The target is a lipocalin-like domain-containing protein from Xanthomonadales.

Target sequence: MKRFLLAAFLLSSSIGFTACASSAGKQRATADFTGAWSIDLCNEADPKIPCGAFDLYLHQDNDGRICGEHFVATPGLGRLDESDPATVLGTVSQGVAVVVIRSTRNDALYMARLSLIGDRLHWERVGMIVKGVNDEPPIIPGIKTLARARVKEKLQYQQDIVSSPCEWPEWGP

Starting binder sequence: MFRFAIDDNGNLTEEAKEYYEEFQEILDEMSDDFTEEEKEEYFETFLYMIELEQEQRERRRRR

Folding the sequences together gives this model.
Amino acid sequence: MKRFLLAAFLLSSSIGFTACASSAGKQRATADFTGAWSIDLCNEADPKIPCGAFDLYLHQDNDGRICGEHFVATPGLGRLDESDPATVLGTVSQGVAVVVIRSTRNDALYMARLSLIGDRLHWERVGMIVKGVNDEPPIIPGIKTLARARVKEKLQYQQDIVSSPCEWPEWGP
Amino acid sequence: MFRFAIDDNGNLTEEAKEYYEEFQEILDEMSDDFTEEEKEEYFETFLYMIELEQEQRERRRRR
Repeated sequence: MKRFLLAAFLLSSSIGFTACASSAGKQRATADFTGAWSIDLCNEADPKIPCGAFDLYLHQDNDGRICGEHFVATPGLGRLDESDPATVLGTVSQGVAVVVIRSTRNDALYMARLSLIGDRLHWERVGMIVKGVNDEPPIIPGIKTLARARVKEKLQYQQDIVSSPCEWPEWGP
Repeated sequence: MFRFAIDDNGNLTEEAKEYYEEFQEILDEMSDDFTEEEKEEYFETFLYMIELEQEQRERRRRR
């Protein structure tokens, strides 16, 4: 019963989706998550094992919407979240981004918080919203600080992600 | 058009309402300082992700 009351309250608030469009003033907080971001995922106990990686390819629109893709490979390259369109979506408010990320392995949806610390991206996966088709532990990292990568050195489709506006349909009535 | 999270009357589906409850718990873990307006914006992003995932799933089934 408490959940329905909360949902009813937010349904009324959800009718005001155009408030997201008026968030344009929030981008004046100057956090810009656009770019290619990467960190190696290595097995410290056995350096002979090839490192995996956690990559984010993000574009931030002027209104603070974030869209993009991710890639994850575990150390040893045995498990992958391969690139797929629009696996990362989010919104920036006051220099912090809250994103939803979809694992391409099992379609689980997680929420993460992003912030910028200098020229580096701090990533924190906070929780799972939608359970995947199996109970495998996530390979999307929990807490990492990613370095900015050079977009011009990436594959063309990755460059396209970073440079392309987000294509969200207008929400609601 | 949102077909999976929003019903024909413009209300959240029952499935979307359940996801909203989990979403709120996670937001509260992230910060005590989000305004209600910020929470609504973040939830709109999540609803769009659901729609994209379901559309992609439908396209795969047609093959």

All structures here are predicted, and every statement about binding rests on computed assessments of their interfaces rather than on measurement.

## Design 1: Glu29, Met30 and Leu52

Swapping the binder's Glu29 to Gln, Met30 to Ala and Leu52 to Val is predicted to diminish binding relative to the starting design, which remains the reference. The variant cannot be placed reliably. In the reference, Glu29 and Leu52 only graze the target, whereas Met30 lies against its Val98, Met111, Ala112, Arg113 and Val126. Losing that long nonpolar side chain is the likeliest cause, though it is not tested alone.

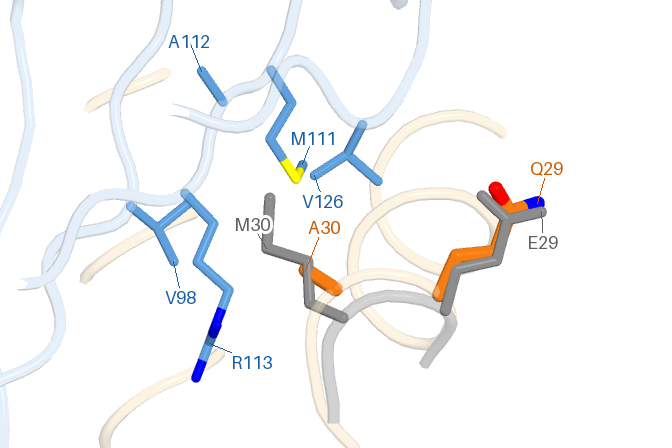
Binder swaps Met30 to Ala and Glu29 to Gln near target Val98, Met111 and Val126, with old side chains gray, new ones orange and target residues blue. Dashes in these pictures mark polar contacts in a single prediction; the discussion ignores those that don't recur across predictions.

## Design 2: Leu27 and Phe34

With Leu27 to Trp and Phe34 to Asn, the binder comes out behind in the prediction. Leu27 originally touches target Met111 and Phe34 touches target Val98, but the variant has no dependable placement. Added bulk at one greasy contact or added polarity at the other could be responsible.

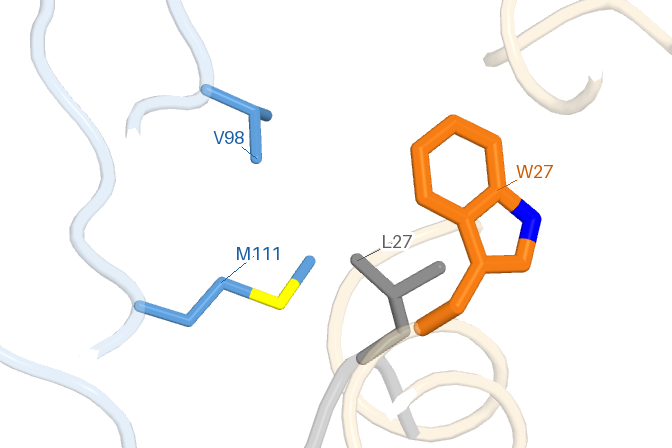
Binder Leu27 to Trp beside target Val98 and Met111.

## Design 3: Met49 and Gln56

Changing Met49 to Phe and Gln56 to Lys in the binder's second helix is predicted to boost binding, and this design becomes the reference. Phe49 keeps methionine's contacts with target Thr87, Val88, Leu89, Val100 and Leu109 and adds Arg102, suggesting that a flat ring covers these strands well. Lys56, replacing a marginal contact, hydrogen-bonds to the backbone of target Pro85, despite the nearby positive charge of Arg102. The binder also shifts, so neither swap can take sole credit.

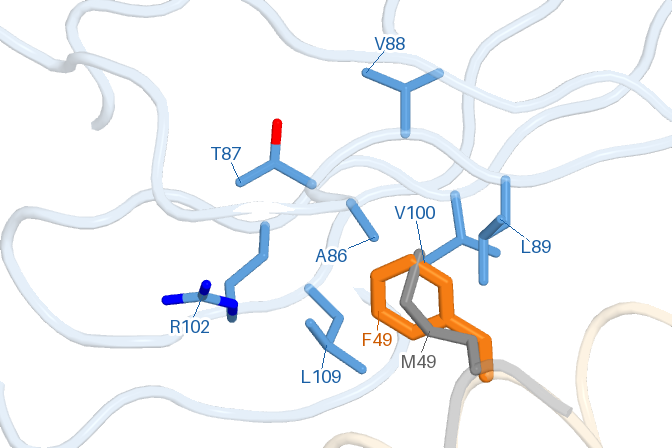
Binder Met49 to Phe among target Thr87, Leu89, Val100, Arg102 and Leu109.

## Design 4: Met30 and Glu53

The binder swaps Met30 to Leu and Glu53 to Gln come out far behind in the prediction, leaving no trustworthy arrangement of the complex. Branched leucine may fit the surface around target Met111 less well than flexible methionine. Neutral glutamine, meanwhile, cannot keep the salt bridge that Glu53 makes with target Arg102 in the reference.

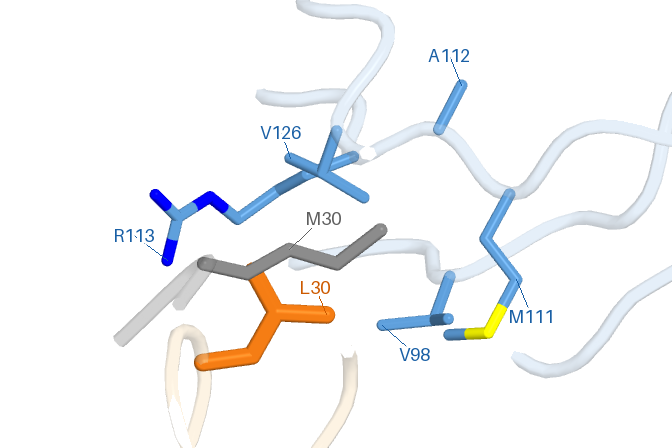
Binder Met30 to Leu near target Val98, Met111, Arg113 and Val126.

## Design 5: Phe23, Glu37 and Thr45

Together, Phe23 to Val, Glu37 to Met and Thr45 to Gln are predicted to diminish binding sharply, and the binder's position becomes uncertain. In the reference, Glu37 contributes little contact, but Phe23 meets target Met111 and Ile129, while Thr45 sits against target Leu89 and Gly90 and hydrogen-bonds to Thr91. Valine may leave a gap, and glutamine may be too long for threonine's place.

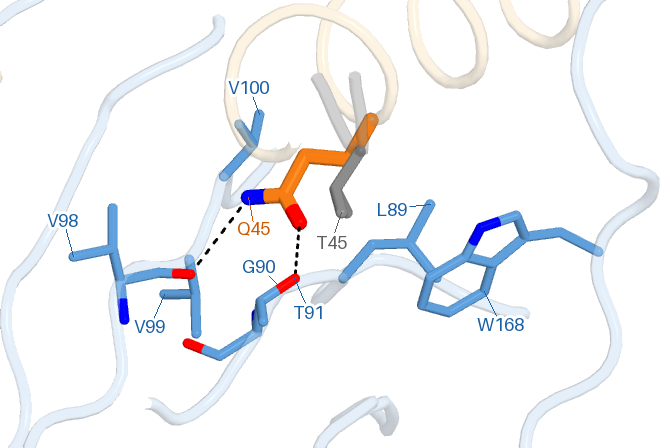
Binder Thr45 to Gln beside target Leu89, Gly90 and Thr91.

## Design 6: Ile26 and Glu44

A binder carrying Ile26 to Val and Glu44 to Ser falls behind the reference in the prediction. Val26 still reaches target Met111, Val126, Gly127 and Ile129, and position 44 has no lasting contact before or after. However, binder Tyr19 and Phe23 lose target Ile129, and binder Leu27 loses target Val98. Removing one methyl group may loosen the first helix's fit.

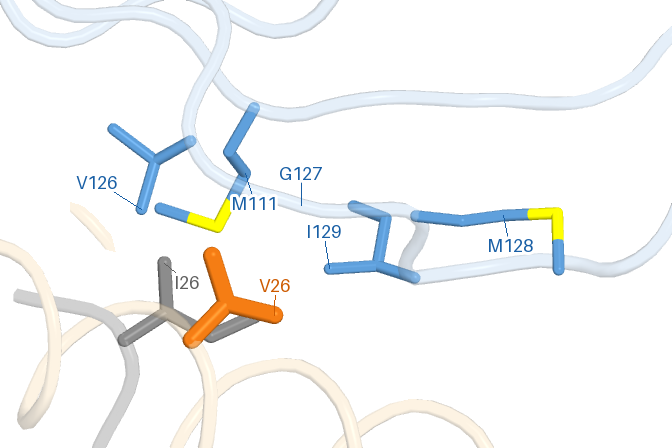
Binder Ile26 to Val against target Met111, Val126, Gly127 and Ile129.

## Design 7: Glu40 and Arg60

Two charge reversals in the binder, Glu40 to Arg and Arg60 to Glu, are predicted to diminish binding. Glu40's contact with target Phe9 disappears, as does Arg60's salt bridge with target Asp107, and neither replacement finds a stable partner. Putting an acid near Asp107 plausibly exchanges attraction for repulsion.

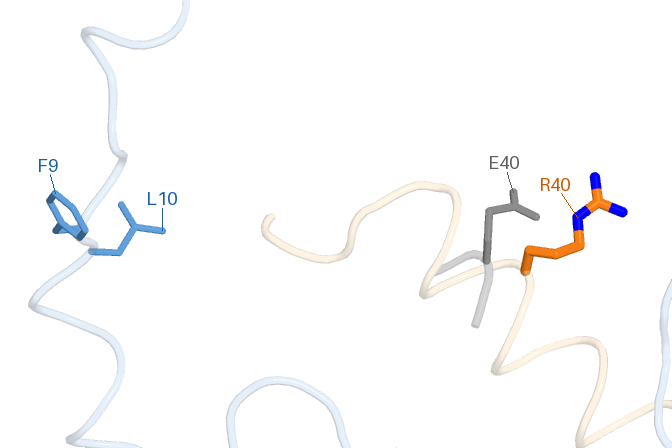
Binder Glu40 to Arg near target Phe9 and Leu10.

## Design 8: Ile26 and Arg57

The prediction puts Ile26 to Phe with Arg57 to Val far behind, and gives this binder no reliable position. Arg57 only brushes target Asp107 in the reference, whereas Ile26 nestles between target Met111 and the strand bearing Val126 and Ile129. A rigid ring may be too large there.

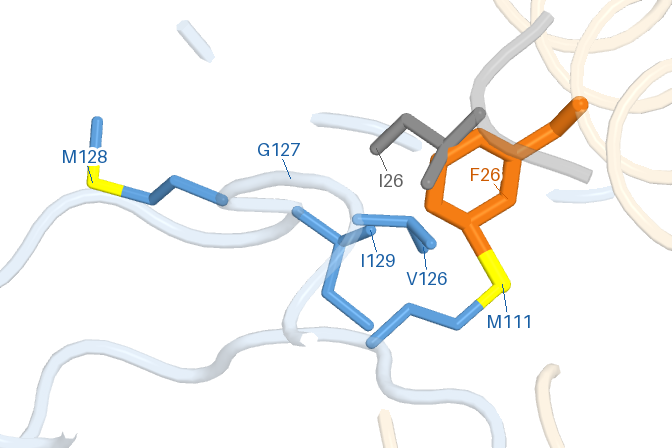
Binder Ile26 to Phe beside target Met111 and the stretch from Val126 to Ile129.

## Design 9: Lys17 and Tyr48

Swapping the binder's Lys17 to Tyr and Tyr48 to Met leaves predicted binding about level, so the reference stands. Neither residue at position 17 engages the target. Met48 keeps tyrosine's contact with target Trp168 and adds Pro169 and Trp171, while the binder shifts and its Glu40 loses target Phe9. This target loop seems to accept a flexible nonpolar side chain in place of a ring.

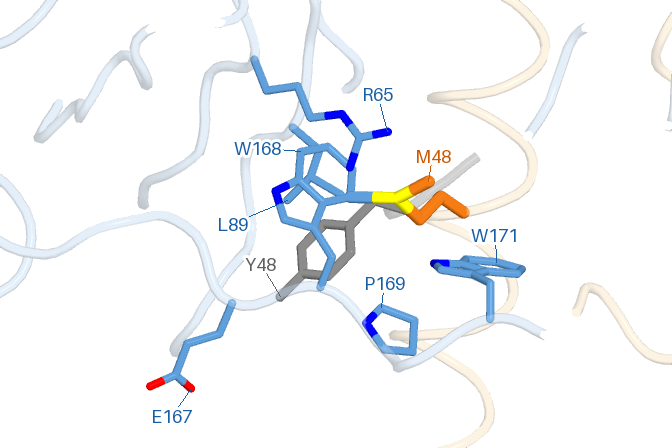
Binder Tyr48 to Met near target Trp168, Pro169 and Trp171.

## Design 10: Met30 and Phe49

Introducing two tyrosines, Met30 to Tyr and Phe49 to Tyr, is predicted to diminish binding greatly. The binder can no longer be positioned with confidence. Both original residues cover largely nonpolar patches, around target Met111 and Val100 respectively. A ring may crowd the first, while a hydroxyl could lack a partner in the second.

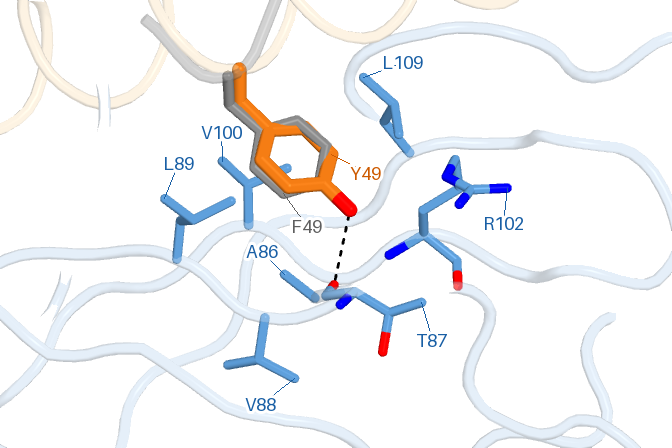
Binder Phe49 to Tyr among target Thr87, Leu89, Val100 and Leu109.

## Design 11: Glu38, Glu44 and Thr45

With Glu38 to Tyr, Glu44 to Met and Thr45 to Ile, the binder comes out far behind in the prediction and has no convincing placement. Glu44 has no regular partner in the reference, but Glu38 hydrogen-bonds to target Ser93 and Thr45 to target Thr91. Isoleucine cannot make such a side-chain bond and tyrosine has a very different shape, so these polar anchors are probably disrupted.

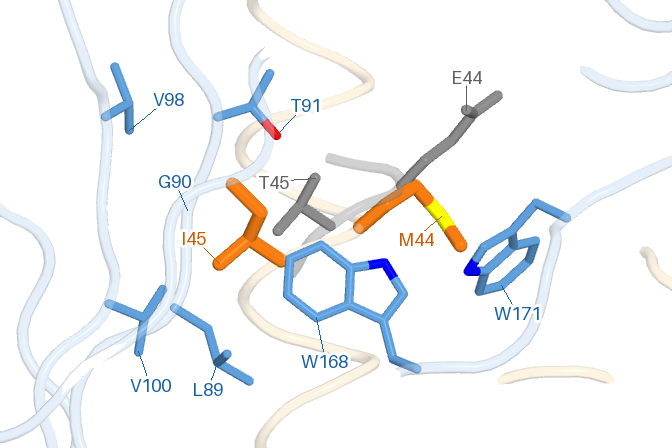
Binder Thr45 to Ile and Glu44 to Met, overlaid on the reference pose, near target Leu89, Thr91, Trp168 and Trp171.

## Design 12: Tyr42 and Glu51

A large drop in predicted binding follows the binder swaps Tyr42 to Leu and Glu51 to Asn. Leu42 retains tyrosine's contacts with target Thr91 and Val98, and Asn51 gains a faint one with target Trp171, so local contacts do not explain the result. The binder does shift, and its Phe23, Leu27 and Phe34 lose target Ile129, Val98 and Val96 respectively.

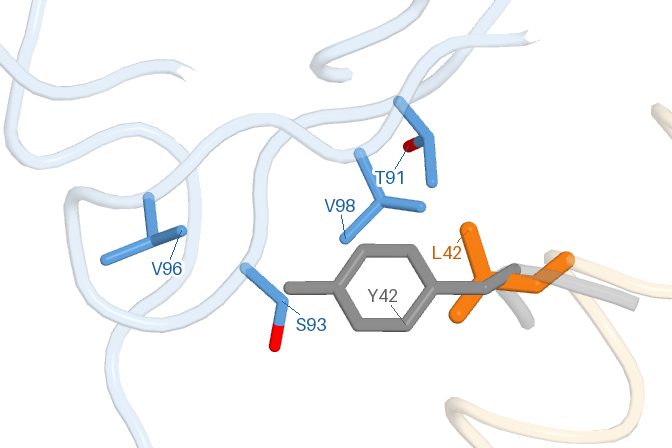
Binder Tyr42 to Leu near target Thr91, Ser93, Val96 and Val98.

## Design 13: Phe23 and Phe49

Enlarging two binder rings, Phe23 to Trp and Phe49 to Trp, comes out far behind in the prediction. Trp23 keeps target Met111 but loses Ile129, and Trp49 loses target Val88. As the binder moves, its Phe46 also parts from target Val100. The larger rings may prevent the helices from lying close.

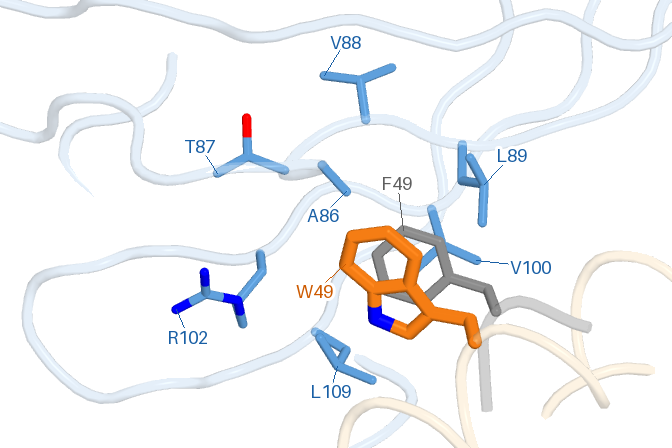
Binder Phe49 to Trp among target Val88, Leu89, Val100 and Leu109.

## Design 14: Asp32, Tyr42 and Phe46

The combination of Asp32 to Leu, Tyr42 to Leu and Phe46 to Val is predicted to boost binding and becomes the new reference. In the binder's connecting loop, Leu32 reaches target Val96, where aspartate had no partner. Leu42 keeps target Val98 and trades Thr91 for Gly90 and Val100, while Val46 retains target Val100 and Ile129. The binder resettles, with backbone hydrogen bonds now linking its Met30 and Asp33 to target Arg113 and Gln94 respectively. Since Leu42 also appears in design 12, its value probably depends on the accompanying swaps.

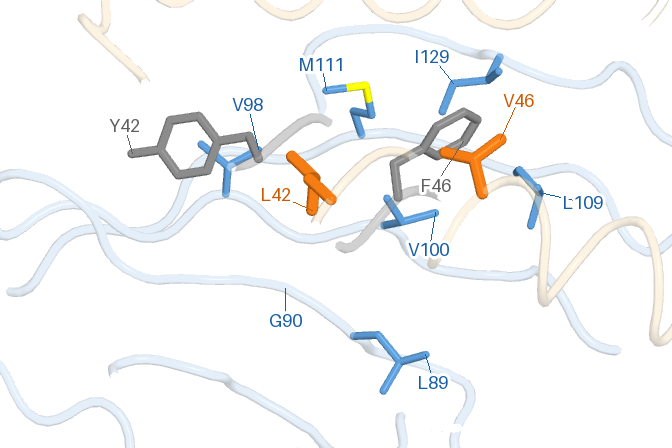
Binder Tyr42 to Leu and Phe46 to Val near target Gly90, Val98, Val100 and Ile129.

## Design 15: Ile26, Glu41 and Glu51

Changing the binder's Ile26 to Glu, Glu41 to Gln and Glu51 to Gln is predicted to diminish binding severely. Glu26 keeps only target Gly127, giving up Met111, Val126, Met128 and Ile129, probably because a charge suits this greasy surface poorly. Gln41 still touches target Trp168 but loses the salt bridge to Arg65. Position 51 stays unengaged.

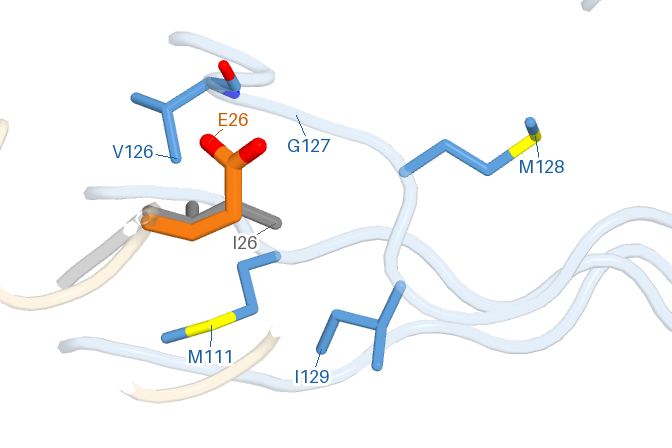
Binder Ile26 to Glu beside target Met111, Val126, Gly127 and Ile129.

## Design 16: Glu41 and Glu44

With Glu41 to Arg and Glu44 to Ser, the binder comes out ahead in the prediction, and both swaps are kept. Arg41 gives up the salt bridge to target Arg65, yet lies against it and hydrogen-bonds to target Trp168 and the backbone of Asp63. Ser44 touches target Glu170 and hydrogen-bonds to the backbone of Trp171, which glutamate only skimmed. Binder Phe2 and Leu12 also gain contacts with this loop. These gains apparently outweigh having two positive charges close together, though Ser44 brings no overall improvement in design 6.

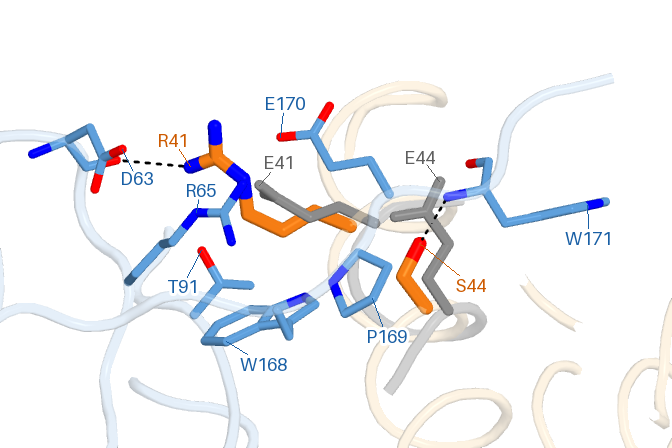
Binder Glu41 to Arg and Glu44 to Ser near target Asp63, Arg65, Trp168, Glu170 and Trp171.

## What the predictions favor

Design 16 is the best overall, coming out far ahead of the start with a confidently predicted interface. It carries the swaps from designs 3, 14 and 16.

Final binder sequence: MFRFAIDDNGNLTEEAKEYYEEFQEILDEMSLDFTEEEKERLFSTVLYFIELEQEKRERRRRR

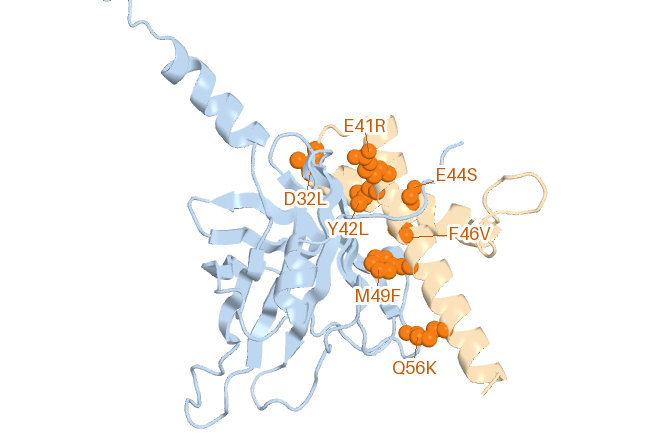
The final complex, with the target pale blue, the binder pale orange and side chains that differ from the start shown as orange spheres.

The predictions favor nonpolar side chains of well-matched size over the target's strands. Binder Phe23, Ile26, Leu27 and Met30 gather around target Met111, and binder Phe49 covers target Leu89, Val100 and Leu109. Between these patches, the smaller Leu42 and Val46 are favored in combination with Leu32 in the binder's loop.

Around this core, the favored pattern keeps binder Glu38 for target Ser93, a compact Thr45 beside target Leu89, and positive charge near target Asp107. At the target's loop from Trp168 to Trp171, it pairs hydrogen bonding from binder Arg41 and Ser44 with an aromatic or methionine side chain at position 48.

The predictions discourage shrinking, enlarging or charging binder Ile26, replacing Met30 or Thr45, and using tryptophan at positions 23 and 27 or anything larger than phenylalanine at 49. Because every design combines swaps, these preferences for individual positions remain inferences.